Biochemist: The target is an HPr family phosphocarrier protein from Lachnospiraceae: MKNMNIYLNTPEDAINFVSTVSKVPYEADLSYGHCMVDAKSILGVLGMAVRKKAKLTIYGEKNMDEVAKELKRYAA

The starting design is a 71-residue minibinder: MSEAERIVRERFKELLSLSKSGKVYPFIEFLKEFLGVSEEMADILFEIFENLSEELLERVMKMVFKEYESQ

Where do they meet?

Structural biologist: The site is mostly helical, with a hydrophobic surface formed by target P11, I15, V18, I42, L43, L46 and G47, alongside polar E12, N16, S19 and S41. The binder covers it with its third and fourth helices, the loop between them, and part of its second helix. None of these binders has been made or assayed, so all structures and binding effects are predictions.

Biochemist: What does the binder mutation M63->K do?

Structural biologist: That candidate is predicted to bind far worse. M63, in the fourth helix, rests against target V18, S19 and I42, whereas the lysine version has no reliable placement. Burying a charge on this largely nonpolar patch is probably costly.

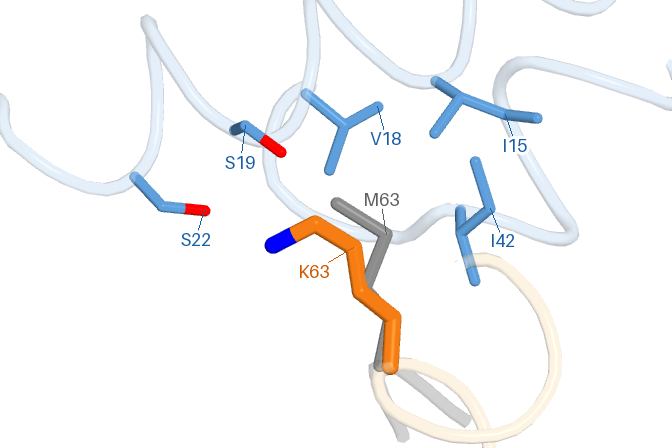
M63->K is shown with the old side chain gray, the new one orange, and target I15, V18, S19, S22 and I42 blue. Here and below, any dashes link polar atoms that lie close in one sampled model; the discussion ignores those that don't recur across predictions.

Biochemist: And L52->Y, in the binder's loop?

Structural biologist: It is predicted to bind worse. Leucine touches target P11, but with tyrosine the arrangement of the complex becomes uncertain. The ring may be too bulky here.

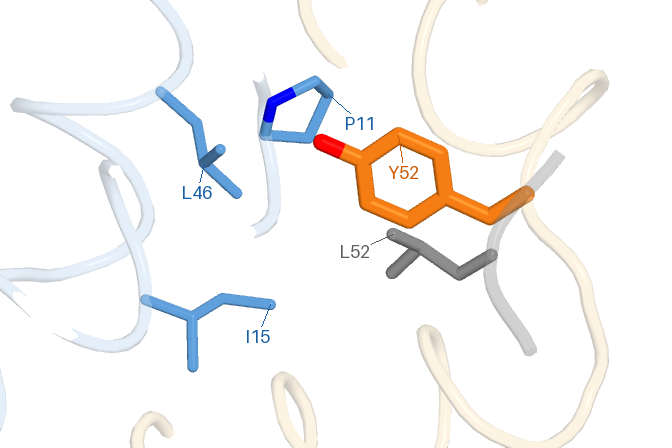
L52->Y appears beside target P11, I15 and L46.

Biochemist: What about L52->V?

Structural biologist: With valine, too, the design is predicted to bind worse. The contact with target P11 survives, so the difference may lie in how well a shorter, beta-branched side chain fills the space.

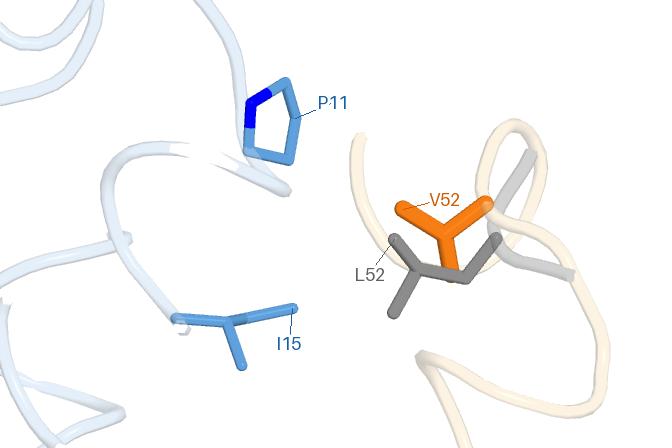
L52->V is shown with target P11 and I15.

Biochemist: How does L45->Y fare?

Structural biologist: Predicted binding is about the same. From the third helix, leucine contacts target L43 and L46. Tyrosine keeps L43, hydrogen bonds to its backbone, and exchanges L46 for G47. Gains and losses may cancel, and the working design remains the starting sequence.

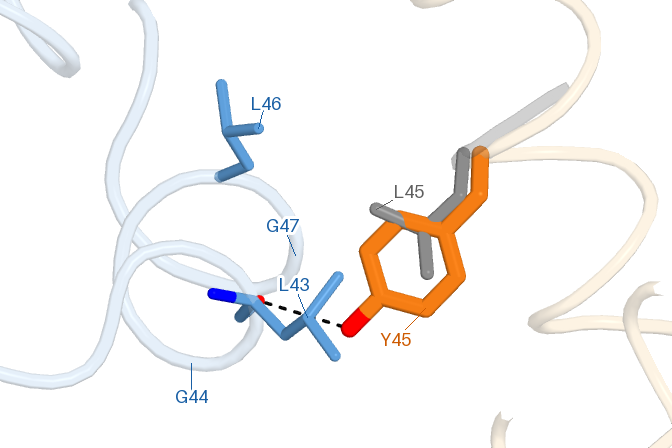
L45->Y is drawn with target L43, G44, L46 and G47.

Biochemist: What happens with E33->K?

Structural biologist: This candidate is predicted to bind better and becomes the working design. Neither side chain at this second-helix position makes lasting contact with the target, but binder L31 replaces L35 against target L43. The charge reversal may help indirectly, by changing how that helix sits.

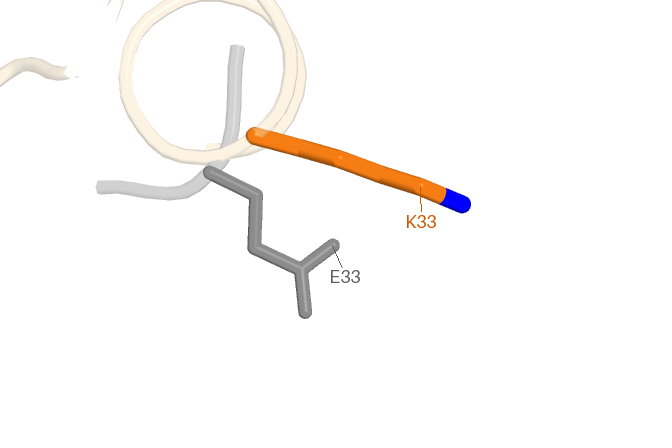
E33->K is shown with no target residue close enough to draw.

Biochemist: On that background, what does L52->H do?

Structural biologist: The result is predicted to bind far worse. The loop leucine now lies against target I15, and histidine leaves the binder without a dependable docking position. Its polar ring is probably a poor partner for that hydrocarbon side chain.

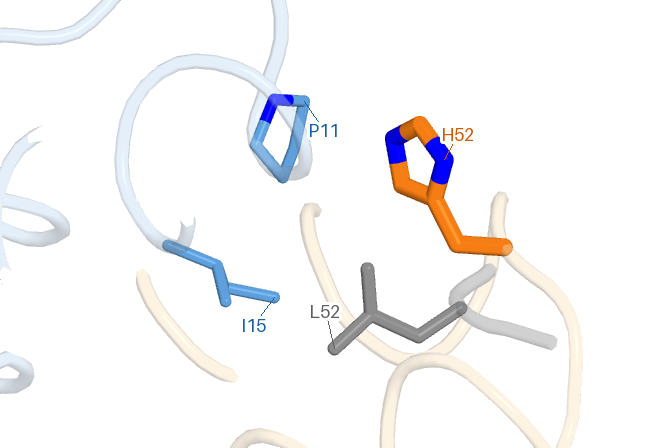
L52->H appears with target P11 and I15.

Biochemist: And M63->I?

Structural biologist: The isoleucine version is predicted to bind worse. In the working design, methionine reaches target V18 and I42, while isoleucine retains only I42. Together with the lysine result, this suggests that the position needs both length and nonpolar character.

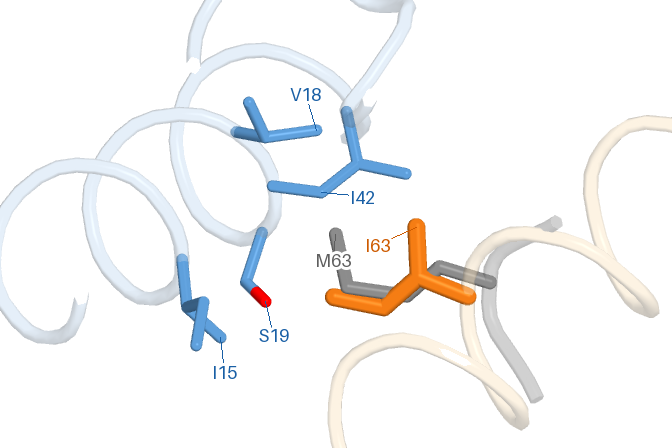
M63->I is shown near target I15, V18, S19 and I42.

Biochemist: What about I48->M, in the third helix?

Structural biologist: It is predicted to bind worse. Methionine preserves isoleucine's contacts with target P11 and L46 and adds V50, so the contacts alone don't explain the decline. Holding a more flexible side chain in place may cost more than the extra reach returns.

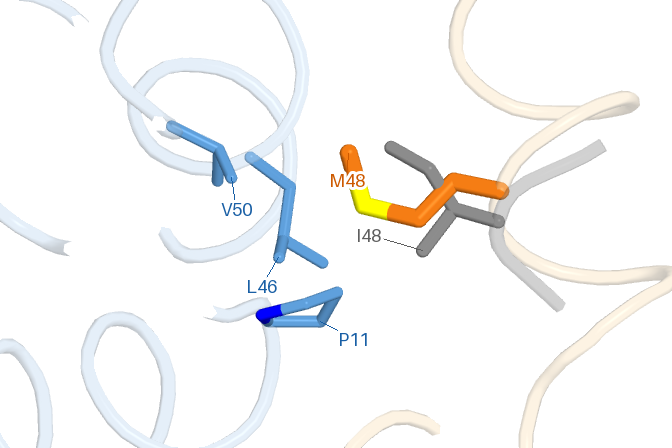
I48->M is drawn beside target P11, L46 and V50.

Biochemist: How does E39->D compare?

Structural biologist: With aspartate, the design is predicted to bind better, and D39 joins K33 in the working design. Neither acid at this third-helix position consistently touches the target, so the contacts leave the gain unexplained.

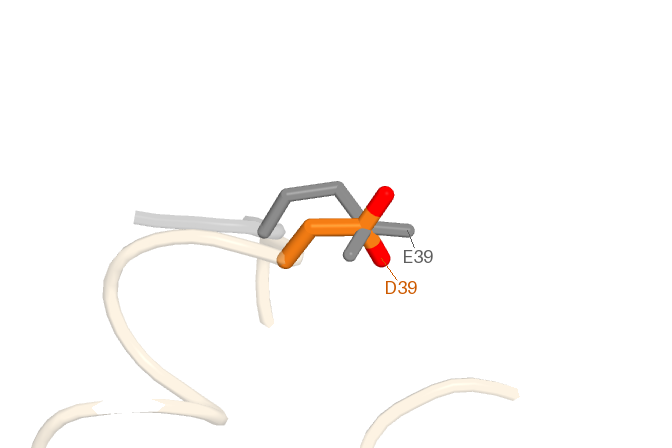
E39->D appears with no target residue near enough to include.

Biochemist: What does F49->E do?

Structural biologist: That candidate is predicted to bind far worse. F49, in the third helix, only grazes target L43 and L46, yet with glutamate the complex cannot be modelled with confidence. The ring may support the binder's own packing just beneath the interface.

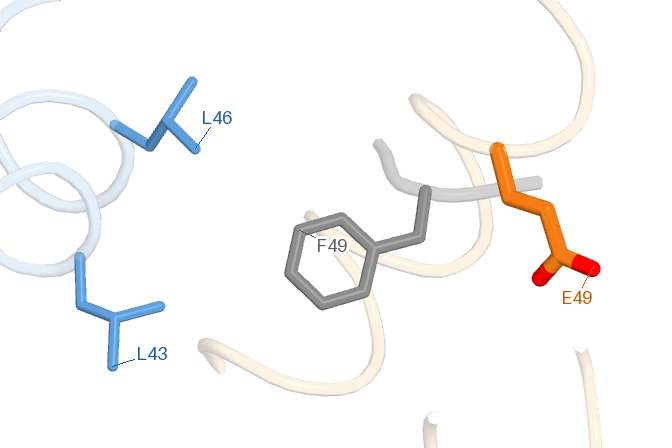
F49->E is shown with target L43 and L46.

Biochemist: And L52->K?

Structural biologist: It is also predicted to bind far worse. Leucine now just brushes target P11 and I15, and the lysine version's position on the target is uncertain. A charge probably suits these nonpolar neighbours poorly, although the valine result suggests that shape matters too.

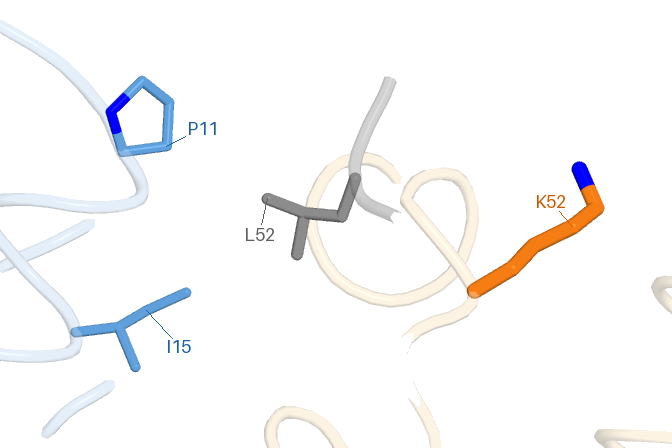
L52->K is laid onto the earlier design's pose, beside target P11 and I15.

Biochemist: What happens with L45->H?

Structural biologist: Here the candidate is predicted to bind worse. Histidine keeps leucine's contact with target L43 and adds a hydrogen bond to its backbone. Tyrosine makes such a bond too, without a net gain, so the bond may not repay the cost of stripping water from a polar group.

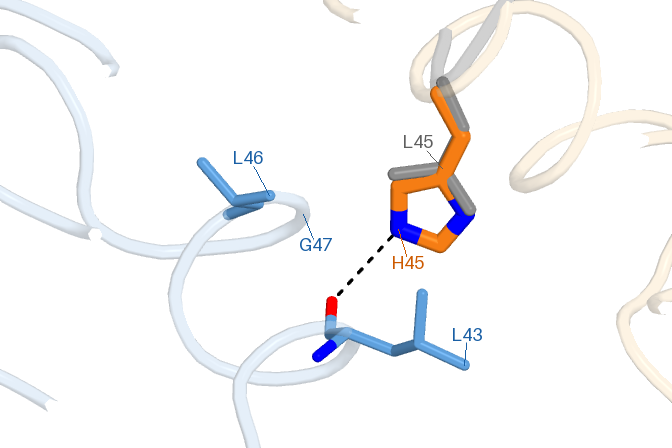
L45->H appears near target L43, L46 and G47.

Biochemist: How about V60->T, in the fourth helix?

Structural biologist: The threonine version is predicted to bind worse. Valine nestles among target I15, I42 and L46, while threonine only skims them. The side chains are similar in shape, which points to the replacement of a methyl by a hydroxyl in hydrophobic surroundings as the likely cause.

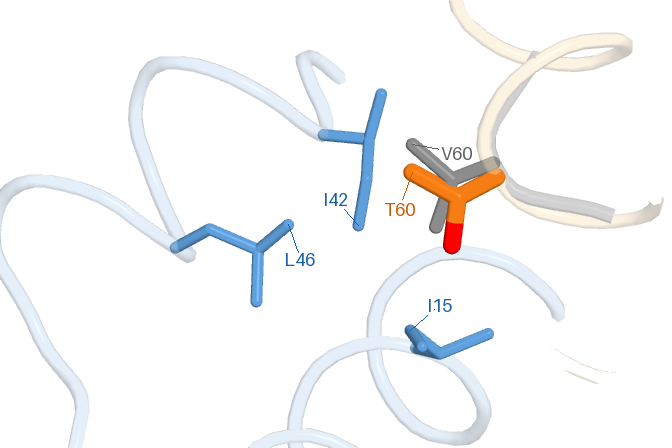
V60->T is drawn with target I15, I42 and L46.

Biochemist: What does F49->Y do?

Structural biologist: It is predicted to bind far worse. Phenylalanine's glancing contact with target L43 and L46 becomes a firmer one with L46. Binder L45 also gains target L46, and binder L52 gains target P11. These contacts don't account for the drop, but the added hydroxyl may be hard to bury.

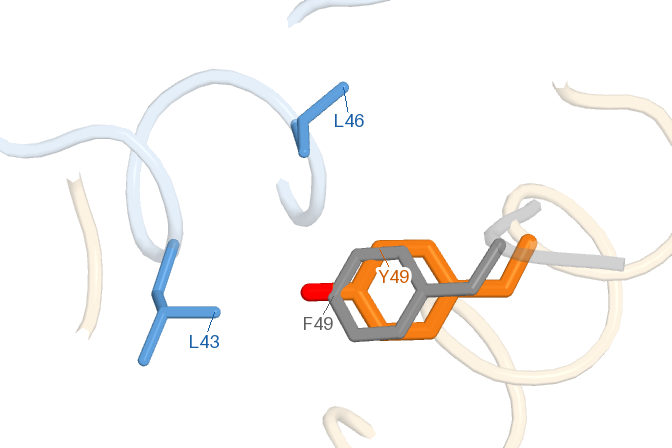
F49->Y is shown beside target L43 and L46.

Biochemist: And F49->K?

Structural biologist: With lysine, the design is again predicted to bind far worse. In place of the ring's light touch on target L43 and L46, there is no trustworthy bound arrangement. Both charges fare badly here, consistent with a position that needs to be nonpolar.

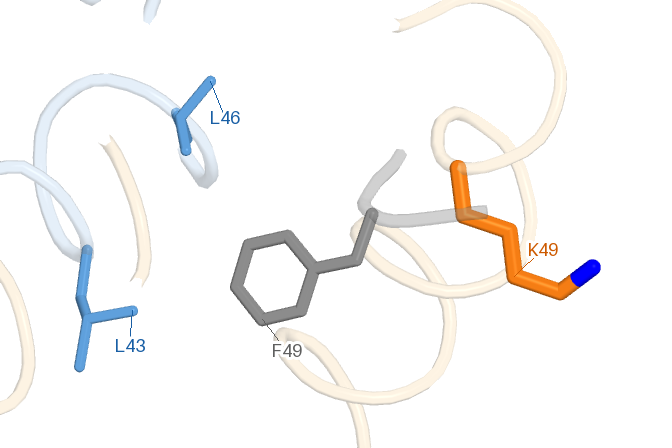
F49->K appears with target L43 and L46.

Biochemist: How does L56->R fare?

Structural biologist: This candidate is predicted to bind far worse. From the fourth helix, leucine lies against target E12 and I15. Arginine stays against E12 and forms a salt bridge with it, but loses I15. The charge pair apparently cannot make up for the lost hydrophobic packing.

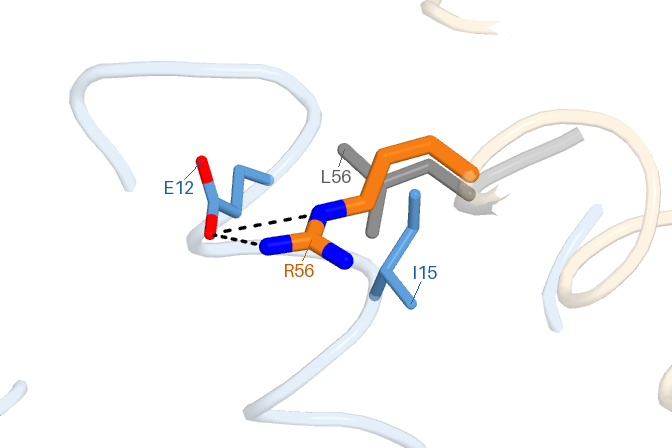
L56->R is drawn near target E12 and I15.

Biochemist: What about F49->G?

Structural biologist: The glycine version is predicted to bind far worse. The faint contacts with target L43 and L46 disappear, and binder E67 loses its hydrogen bond to the backbone of target I42. Removing the ring may leave a cavity and loosen the helix, disturbing other parts of the interface.

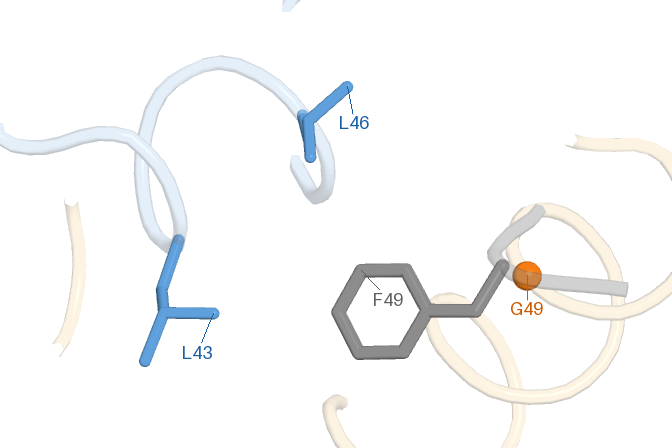
F49->G is shown near target L43 and L46.

Biochemist: What happens with G22->E?

Structural biologist: It is predicted to bind better, so the working design takes on E22. Neither residue keeps up any contact with the target. Glutamate favors helices more than glycine does and might steady the second helix, though the contacts offer no explanation.

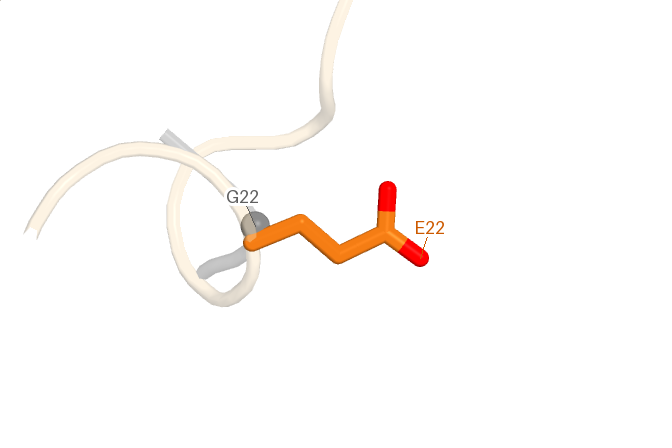
G22->E is shown with no target residue within drawing distance.

Biochemist: And Y25->H?

Structural biologist: That candidate is predicted to bind about as well as the working design, which keeps its tyrosine. Neither ring at this second-helix position engages the target persistently, in keeping with the neutral result.

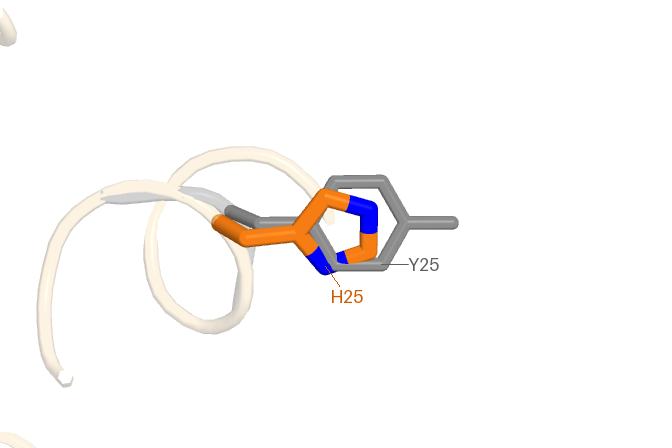
Y25->H appears with no target residue close enough to show.

Biochemist: Which design comes out best overall?

Structural biologist: The one carrying G22->E, E33->K and E39->D, which is predicted to bind far better than the start and has a confidently modelled interface: MSEAERIVRERFKELLSLSKSEKVYPFIEFLKKFLGVSDEMADILFEIFENLSEELLERVMKMVFKEYESQ

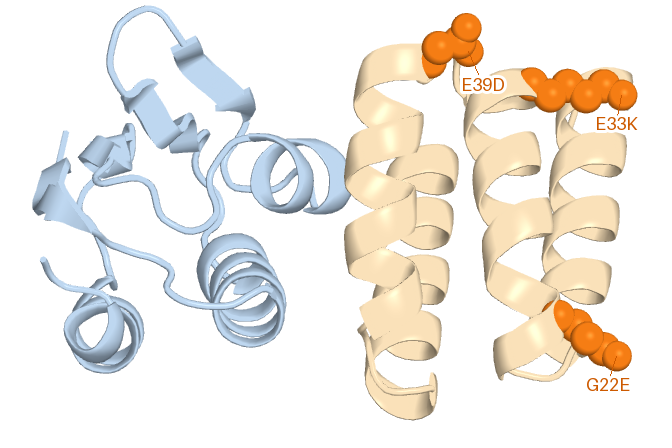
The final complex shows the target in pale blue and the binder in pale orange, with the side chains from G22->E, E33->K and E39->D as orange spheres.

Biochemist: So what does this target want from a binder?

Structural biologist: The predictions favor a closely fitted hydrophobic face. On the binder's fourth helix, L56 meets target E12 and I15, V60 sits among target I15, I42 and L46, and the long M63 reaches target V18 and I42. Binder I48 covers target P11 and L46, while the loop's L52 rests on target I15. Binder L31, L45 and V64 gather around target L43, and binder M41 and I44 cover target G47. Among the polar contacts, binder R59 hydrogen bonds to target N16 and S19, and binder E67 to the backbone of target I42, though no candidate changes either binder residue.

They also favor keeping leucine at binder position 52, isoleucine at 48 and phenylalanine at 49, even though that ring makes little contact with the target. They disfavor charges at 49, 52, 56 and 63, a hydroxyl at 49 or 60, and shorter side chains at 52 or 63. Position 45 tolerates tyrosine but does less well with histidine, and a new hydrogen bond or salt bridge is no guarantee of improvement. The predicted gains all come from positions without lasting target contact, with the hydrophobic face left unmutated.